The target was YvaP, a putative helix-turn-helix transcriptional regulator from Actinomycetes, possibly represented here by one domain. The site spanned helices, strands and loops, mixing charged side chains, many of them arginines, with nonpolar ones. The binder was a helical miniprotein of 89 residues. All structures and changes in binding came from computation, with nothing measured.

Target sequence: MSGVPESVERHCPAFQVAVELAGRRWNGAILLAAARGAARYSEFLTAVPGISERLLAQRLRELDAEGVLVRTVVPSTPVQITYSLTDKGTELVEAVRPLIAWGERWIGAGARVDG

Starting binder, the first reference: MRAILKIIKKSGNENPVAIKDTIKAIVIQADDAFEDGELDEEEAKSNAFEQIKSQLSDFLESLSSEIRNQFEQAVKAYLDDFFAEDDDD

The two are predicted to dock like this:
Amino acid sequence: MSGVPESVERHCPAFQVAVELAGRRWNGAILLAAARGAARYSEFLTAVPGISERLLAQRLRELDAEGVLVRTVVPSTPVQITYSLTDKGTELVEAVRPLIAWGERWIGAGARVDG
Amino acid sequence: MRAILKIIKKSGNENPVAIKDTIKAIVIQADDAFEDGELDEEEAKSNAFEQIKSQLSDFLESLSSEIRNQFEQAVKAYLDDFFAEDDDD
């Protein structure tokens, strides 16, 4: 901590966590899919082309652990799992929406999440 | 999963999306147990395979033995592929 510049420390934990959470590859697309109504795993997989199945499962688990999504497991046979935005997640989507617009304007629809 | 969907559709099942979603939910739960350290990778795959057979038993009983074998092999291949993926792409 003492070796870190003062300005970095002033922006530190809350901003750093938010930037890394929202800016991690695929997370923006996942959040946008949820805001547009995706709920089942397969709907997210369709809405976020290029993501691998296991990586999507990992990201949904991460977003649930952060309280951005809530995972609901219906205790039925067969089992059903859905994800939905929390209030925290909805506010995060609104916070990143200008960044999404910036990307569409300056980078365009041809960009790939992997590159 | 494409191979699994192809087999489900070939079977004439009315709800291939529901069966697909069930398989994915079971695999997600097995992956949770693996990530939490409760199961190793082989245990997670075995658990998922047995849960798929158990929870979809009515669907599986509706299949000819040839189509059932194809489905089970496709599920095993899917589980191998799922657990072989990582996040470095």

## Candidate 1

F83Q and E85D changed helix 4 and the tail. The binder's Phe83 had hydrogen-bonded through its backbone to target Arg54, while Glu85 had touched target Ser52, Glu53 and Arg54. The pair was expected to hurt greatly, and no reliable pose emerged. The shorter aspartate may have fallen short of its partners.

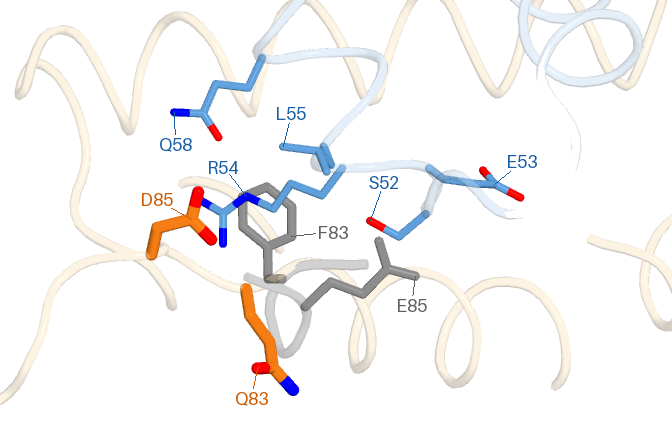
E85D and F83Q overlaid on the reference pose near target Ser52, Glu53 and Arg54, with old side chains gray, new ones orange and the target blue. Each close-up shows one of several predicted models, with close polar atoms joined by dashes; a bond that most other predictions lack is treated as absent in the text.

## Candidate 2

I28L and F82L replaced a helix 2 isoleucine resting on target Tyr41 and a helix 4 phenylalanine lying against target Glu53 and Arg54. They were expected to hurt badly, leaving the placement uncertain. Leucine kept both positions nonpolar, so shape probably mattered at one or both.

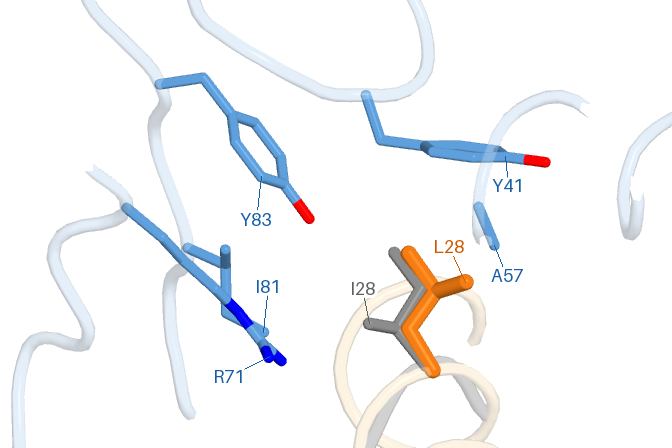
I28L overlaid on the reference pose near target Tyr41 and Ile81.

## Candidate 3

K20E, D21R and F83M came together. The binder's Lys20 had grazed target Ser42, Asp21 had bonded to target Arg40 and Ser42, and Phe83 had bonded to the target's Arg54. The set was expected to hurt severely and gave no dependable pose. Arginine at 21 may have repelled Arg40.

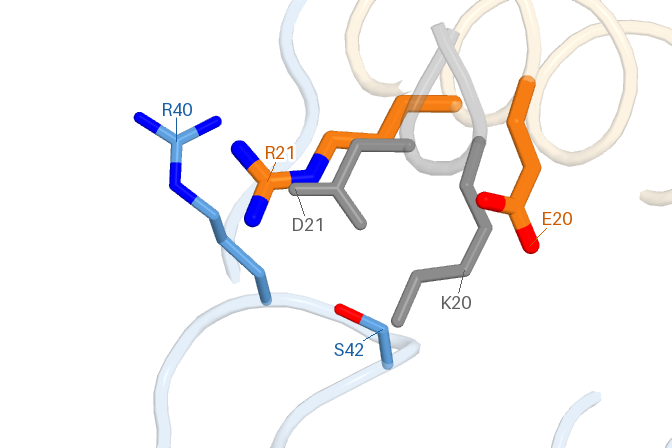
D21R and K20E near target Arg40 and Ser42.

## Candidate 4

F83E and E85D altered two contacts with target Arg54, and D89Y replaced the last residue, whose backbone had bonded to target Arg25. These were expected to hurt greatly, with no convincing complex. As in candidate 1, losing the ring at 83 or shortening residue 85 could have been responsible.

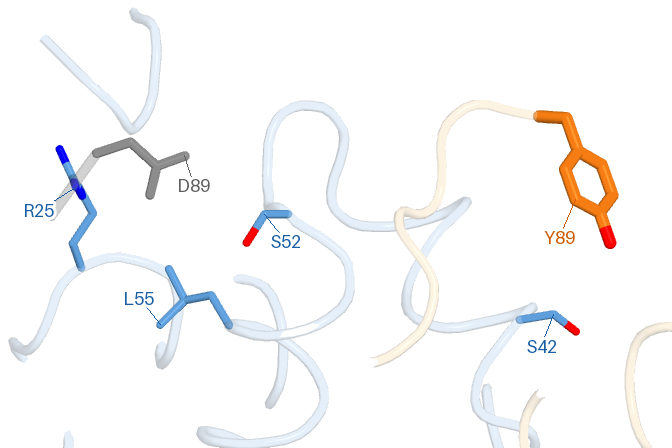
D89Y overlaid on the reference pose near target Arg25 and Leu55.

## Candidate 5

A18E and D31L both fell in helix 2. The binder's Ala18 had lacked a steady contact, whereas Asp31 had formed salt bridges with target Arg54 and Arg61. The pair was expected to help and became the reference. Leu31 packed against Arg54, and Glu18 remained free. Covering the arginine's hydrocarbon stem may have outweighed the lost bridges, although Glu18's charge could also have contributed.

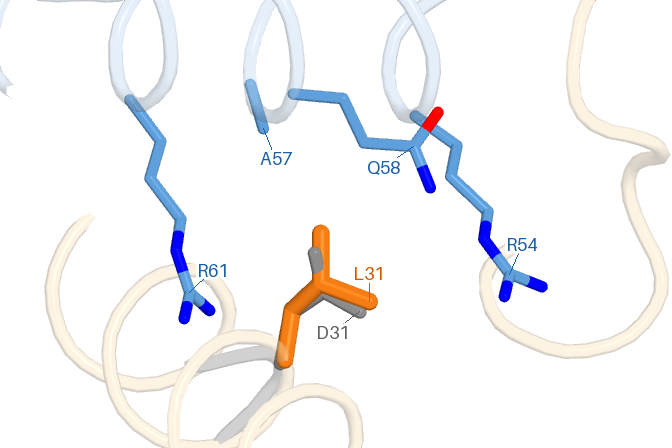
D31L near target Arg54 and Arg61.

## Candidate 6

D21Y replaced the aspartate bonded to target Arg40 and Ser42, and F82T the ring against target Glu53 and Arg54. Together they were expected to hurt badly, and the binder found no clear position. Tyrosine may have crowded a polar spot, or threonine covered too little surface.

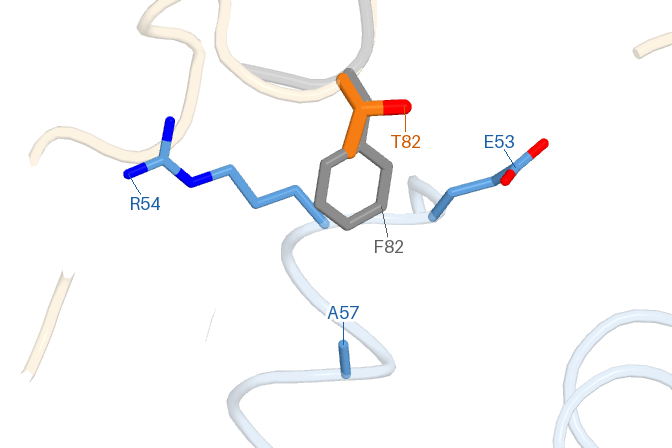
F82T overlaid on the reference pose near target Glu53 and Arg54.

## Candidate 7

E18K reversed a charge without steady contacts, while I28V and L31A trimmed the side chains on target Tyr41 and Arg54, respectively. The trio was expected to hurt severely, with no trustworthy pose. Thinner packing and added positive charge near target arginines were both plausible causes.

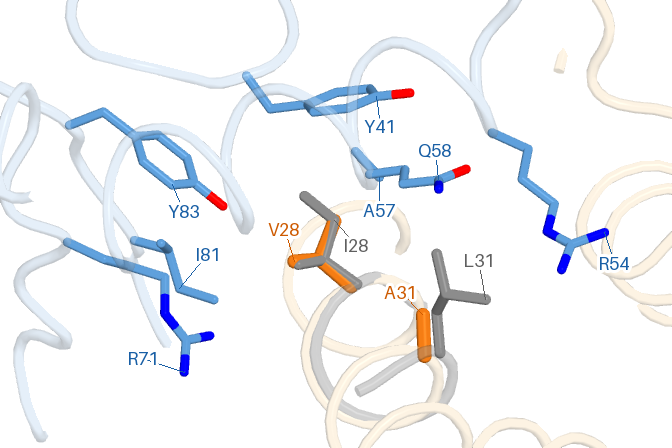
I28V and L31A near target Tyr41, Arg54 and Ile81.

## Candidate 8

D21Q neutralized the partner of target Arg40. Q55T shortened a helix 3 glutamine that had rested on target Pro78 and Val79 and bonded to the latter's backbone. The edits were expected to hurt greatly, and the pose was unresolved. Threonine may have been unable to reach that backbone.

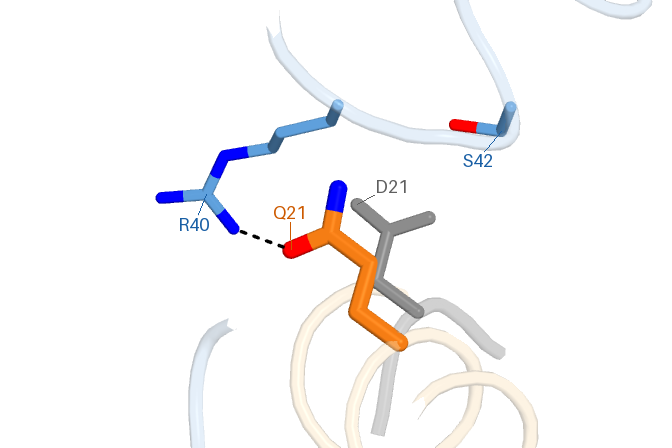
D21Q near target Arg40 and Ser42.

## Candidate 9

K24E reversed a helix 2 lysine that had packed on target Tyr41 and formed a salt bridge with target Glu53. E85Q neutralized the tail glutamate bonded to target Arg54. This combination was expected to help greatly and became the reference. Glu24 kept the Tyr41 contact without the bridge, while Gln85 bonded to the backbones of Glu53 and Arg54. Glutamine's amide could donate hydrogen bonds, and Glu24 perhaps suited the arginine-rich surface, but neither edit was tested alone.

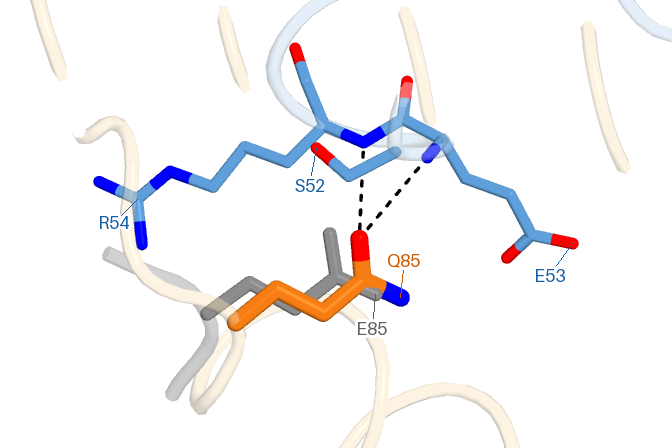
E85Q near target Ser52, Glu53 and Arg54.

## Candidate 10

K9Y changed a helix 1 lysine with no steady contact, and K20R one that brushed target Ser42. They were expected to make little difference, so the reference stayed. Arg20 packed on Ser42 and Tyr9 remained free, suggesting that both positions were peripheral.

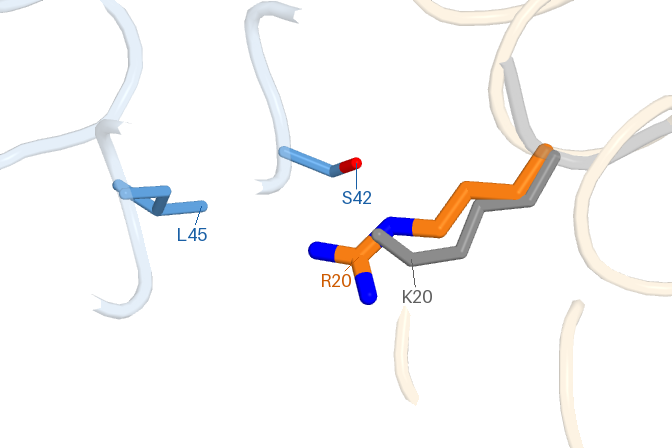
K20R near target Ser42 and Leu45.

## Candidate 11

D32T removed a helix 2 aspartate bridging target Arg61 and Arg71. F83H changed the residue whose backbone bonded to target Arg54. The pair was expected to hurt badly and yielded no credible pose. Losing two salt bridges was a likely cause, though every candidate lacking the binder's Phe83 had also fared poorly.

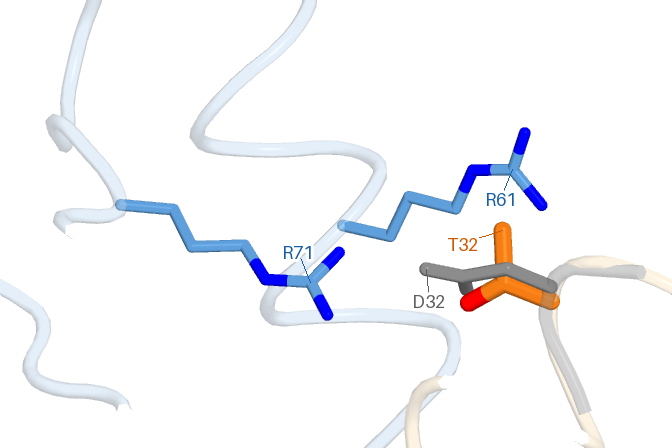
D32T overlaid on the reference pose near target Arg61 and Arg71.

## Candidate 12

D21S, T22G and Y78W were combined. The binder's Asp21 had bonded to target Arg40 and Ser42, Thr22 had rested on target Pro78, and Tyr78, in helix 4, on target Glu53. The set was expected to help and became the reference. Ser21 hydrogen-bonded to the target's Arg40 and Gln80, and Trp78 to Glu53. Glycine may have let helix 2 settle closer, since binder Glu18 now reached Gln80 and Ala25 gained packing on target Val79 and Gln80.

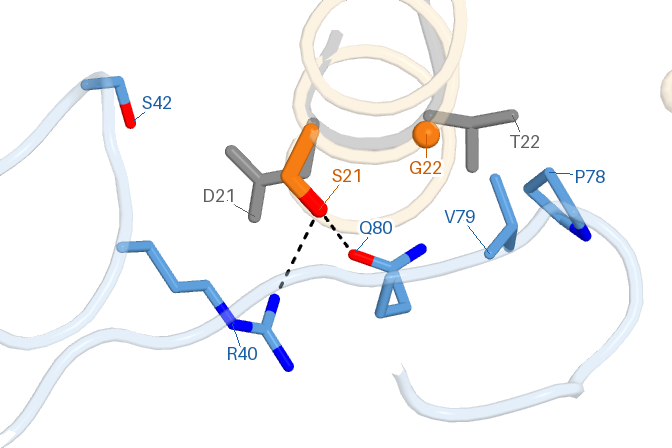
D21S and T22G near target Arg40, Pro78, Val79 and Gln80.

## Candidate 13

M1H changed a residue grazing target Glu53, S21L the serine bonded to target Arg40 and Gln80, and D32Y the aspartate bridging target Arg61 and Arg71. They were expected to hurt greatly. His1 stayed marginal, Leu21 merely packed on Arg40, and Tyr32 lay against both its arginines, bonding to target Ala57 and Tyr83. These contacts apparently could not replace the lost polar ones.

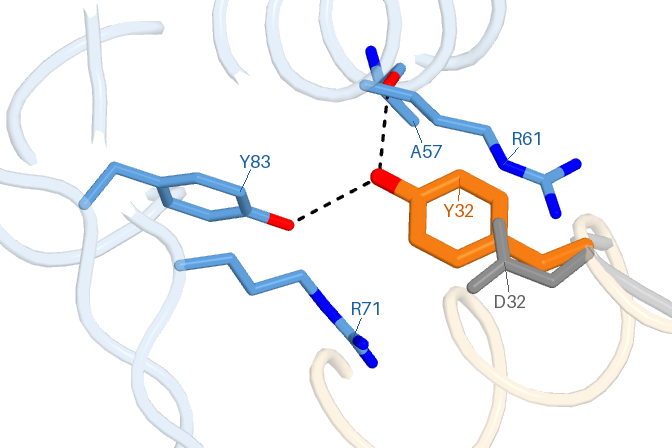
D32Y near target Ala57, Arg61, Arg71 and Tyr83.

## Candidate 14

I26K and L31E put charges in helix 2, where isoleucine had brushed target Val79 and leucine had covered target Arg54. The edits were expected to hurt. Lys26 packed on Val79, and Glu31 gained a salt bridge to Arg54 and a hydrogen bond to target Gln58. As in candidate 5, leucine seemed preferable to an acid at 31, though Lys26 may have shared the blame.

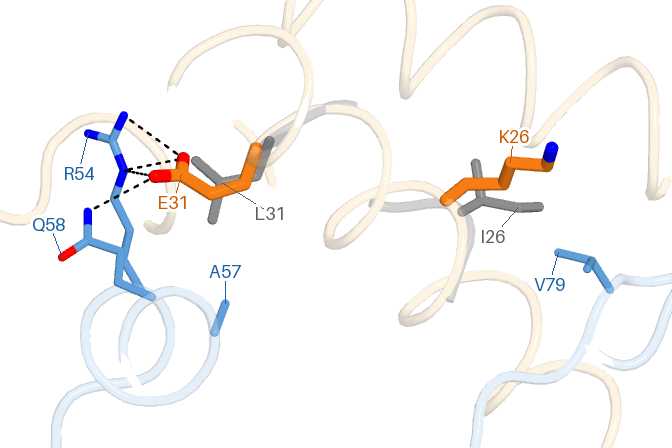
L31E and I26K near target Arg54, Gln58 and Val79.

## Candidate 15

L56Y, F82R and D88S replaced, in order, a helix 3 leucine on target Pro78, the ring on target Glu53 and Arg54, and a tail residue skimming target Leu55. They were expected to hurt severely, with no reliable placement. Leucine, threonine and arginine at 82 had now all accompanied large losses, suggesting that the ring mattered.

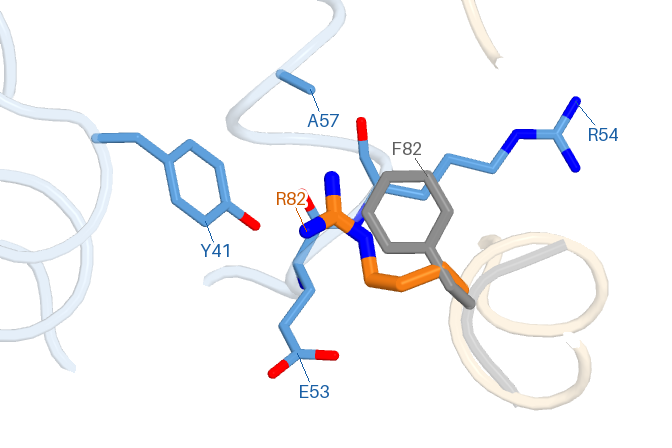
F82R overlaid on the reference pose near target Glu53 and Arg54.

## Candidate 16

Q55P replaced the glutamine touching target Pro78 and the Val79 backbone, and D89T a tail residue with only glancing contacts. The pair was expected to hurt. Thr89 stayed marginal, while Pro55 kept the packing but lost the hydrogen bond. That loss, or proline straining helix 3, could explain the result.

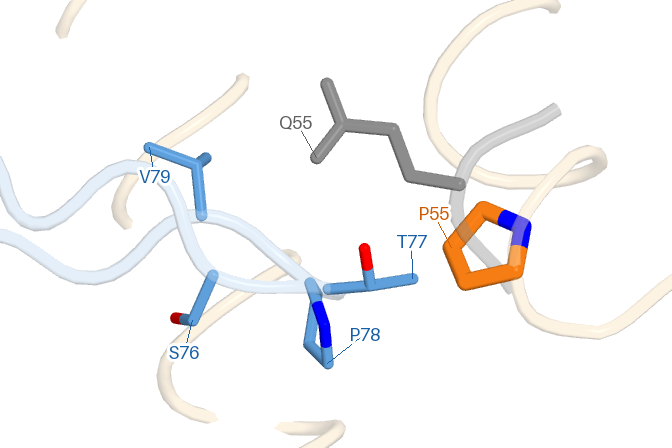
Q55P near target Pro78 and Val79.

## Candidate 17

S21D restored aspartate where serine had bonded to target Arg40 and Gln80, and D89N neutralized the loosely touching last residue. Binding was expected to stay about the same, and the reference was kept. Asp21 regained its bonds to the target's Arg40 and Ser42, while Asn89 remained marginal. Either small polar residue apparently suited position 21.

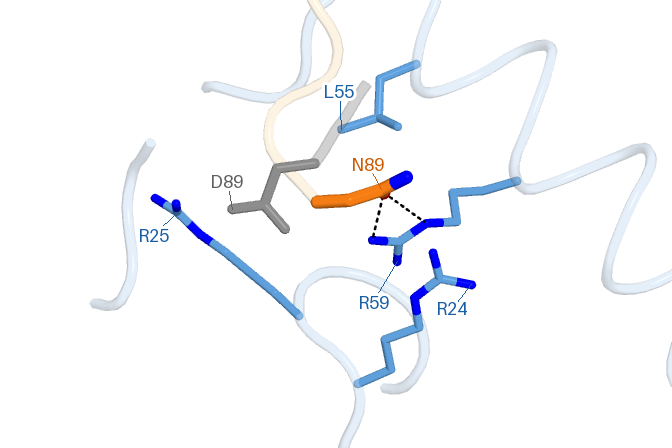
D89N near target Arg24, Arg25, Leu55 and Arg59.

## Candidate 18

Q55I and L56K changed two helix 3 residues on target Pro78, the first also bonded to the target's Val79 backbone. They were expected to hurt. Ile55 packed without that bond, and Lys56 only brushed target Thr77. The loop probably needed the hydrogen bond, the leucine's packing, or both.

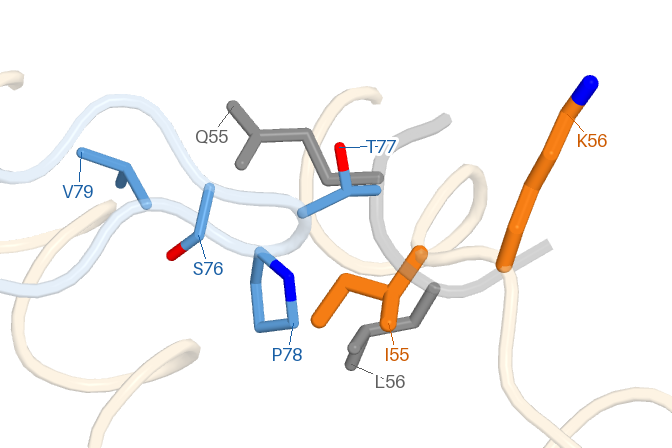
Q55I and L56K near target Thr77, Pro78 and Val79.

## The resulting design

Candidate 12 was the best overall, carrying A18E, D21S, T22G, K24E, D31L, Y78W and E85Q. It was predicted to bind far better than the start, with a confidently modelled interface.

Final binder: MRAILKIIKKSGNENPVEIKSGIEAIVIQALDAFEDGELDEEEAKSNAFEQIKSQLSDFLESLSSEIRNQFEQAVKAWLDDFFAQDDDD

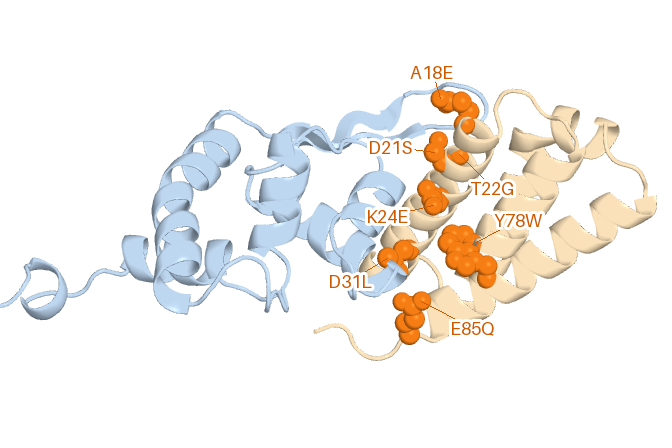
The final complex, with the target pale blue, the binder pale orange and the changed side chains as orange spheres.

## What the target wanted

Because edits came in groups, each positional preference remained an inference. Along binder helix 2, the predictions favored acids at 18 and 32, facing target Arg40 and the Arg61 and Arg71 pair, and glutamate at 24 against target Tyr41. They favored serine or aspartate at 21, glycine at 22 near the target loop, isoleucine at 28 on target Tyr41 and Ile81, and leucine at 31 on target Arg54.

Elsewhere they favored binder Gln55 and Leu56 against target Pro78 and Val79, and aromatic residues at 78, 82 and 83, with glutamine at 85, around target Glu53 and Arg54. They disfavored bulky or positive side chains at 21, shortening 28, 31 or 85, removing the acid at 32, and replacing Gln55 or either phenylalanine at 82 and 83.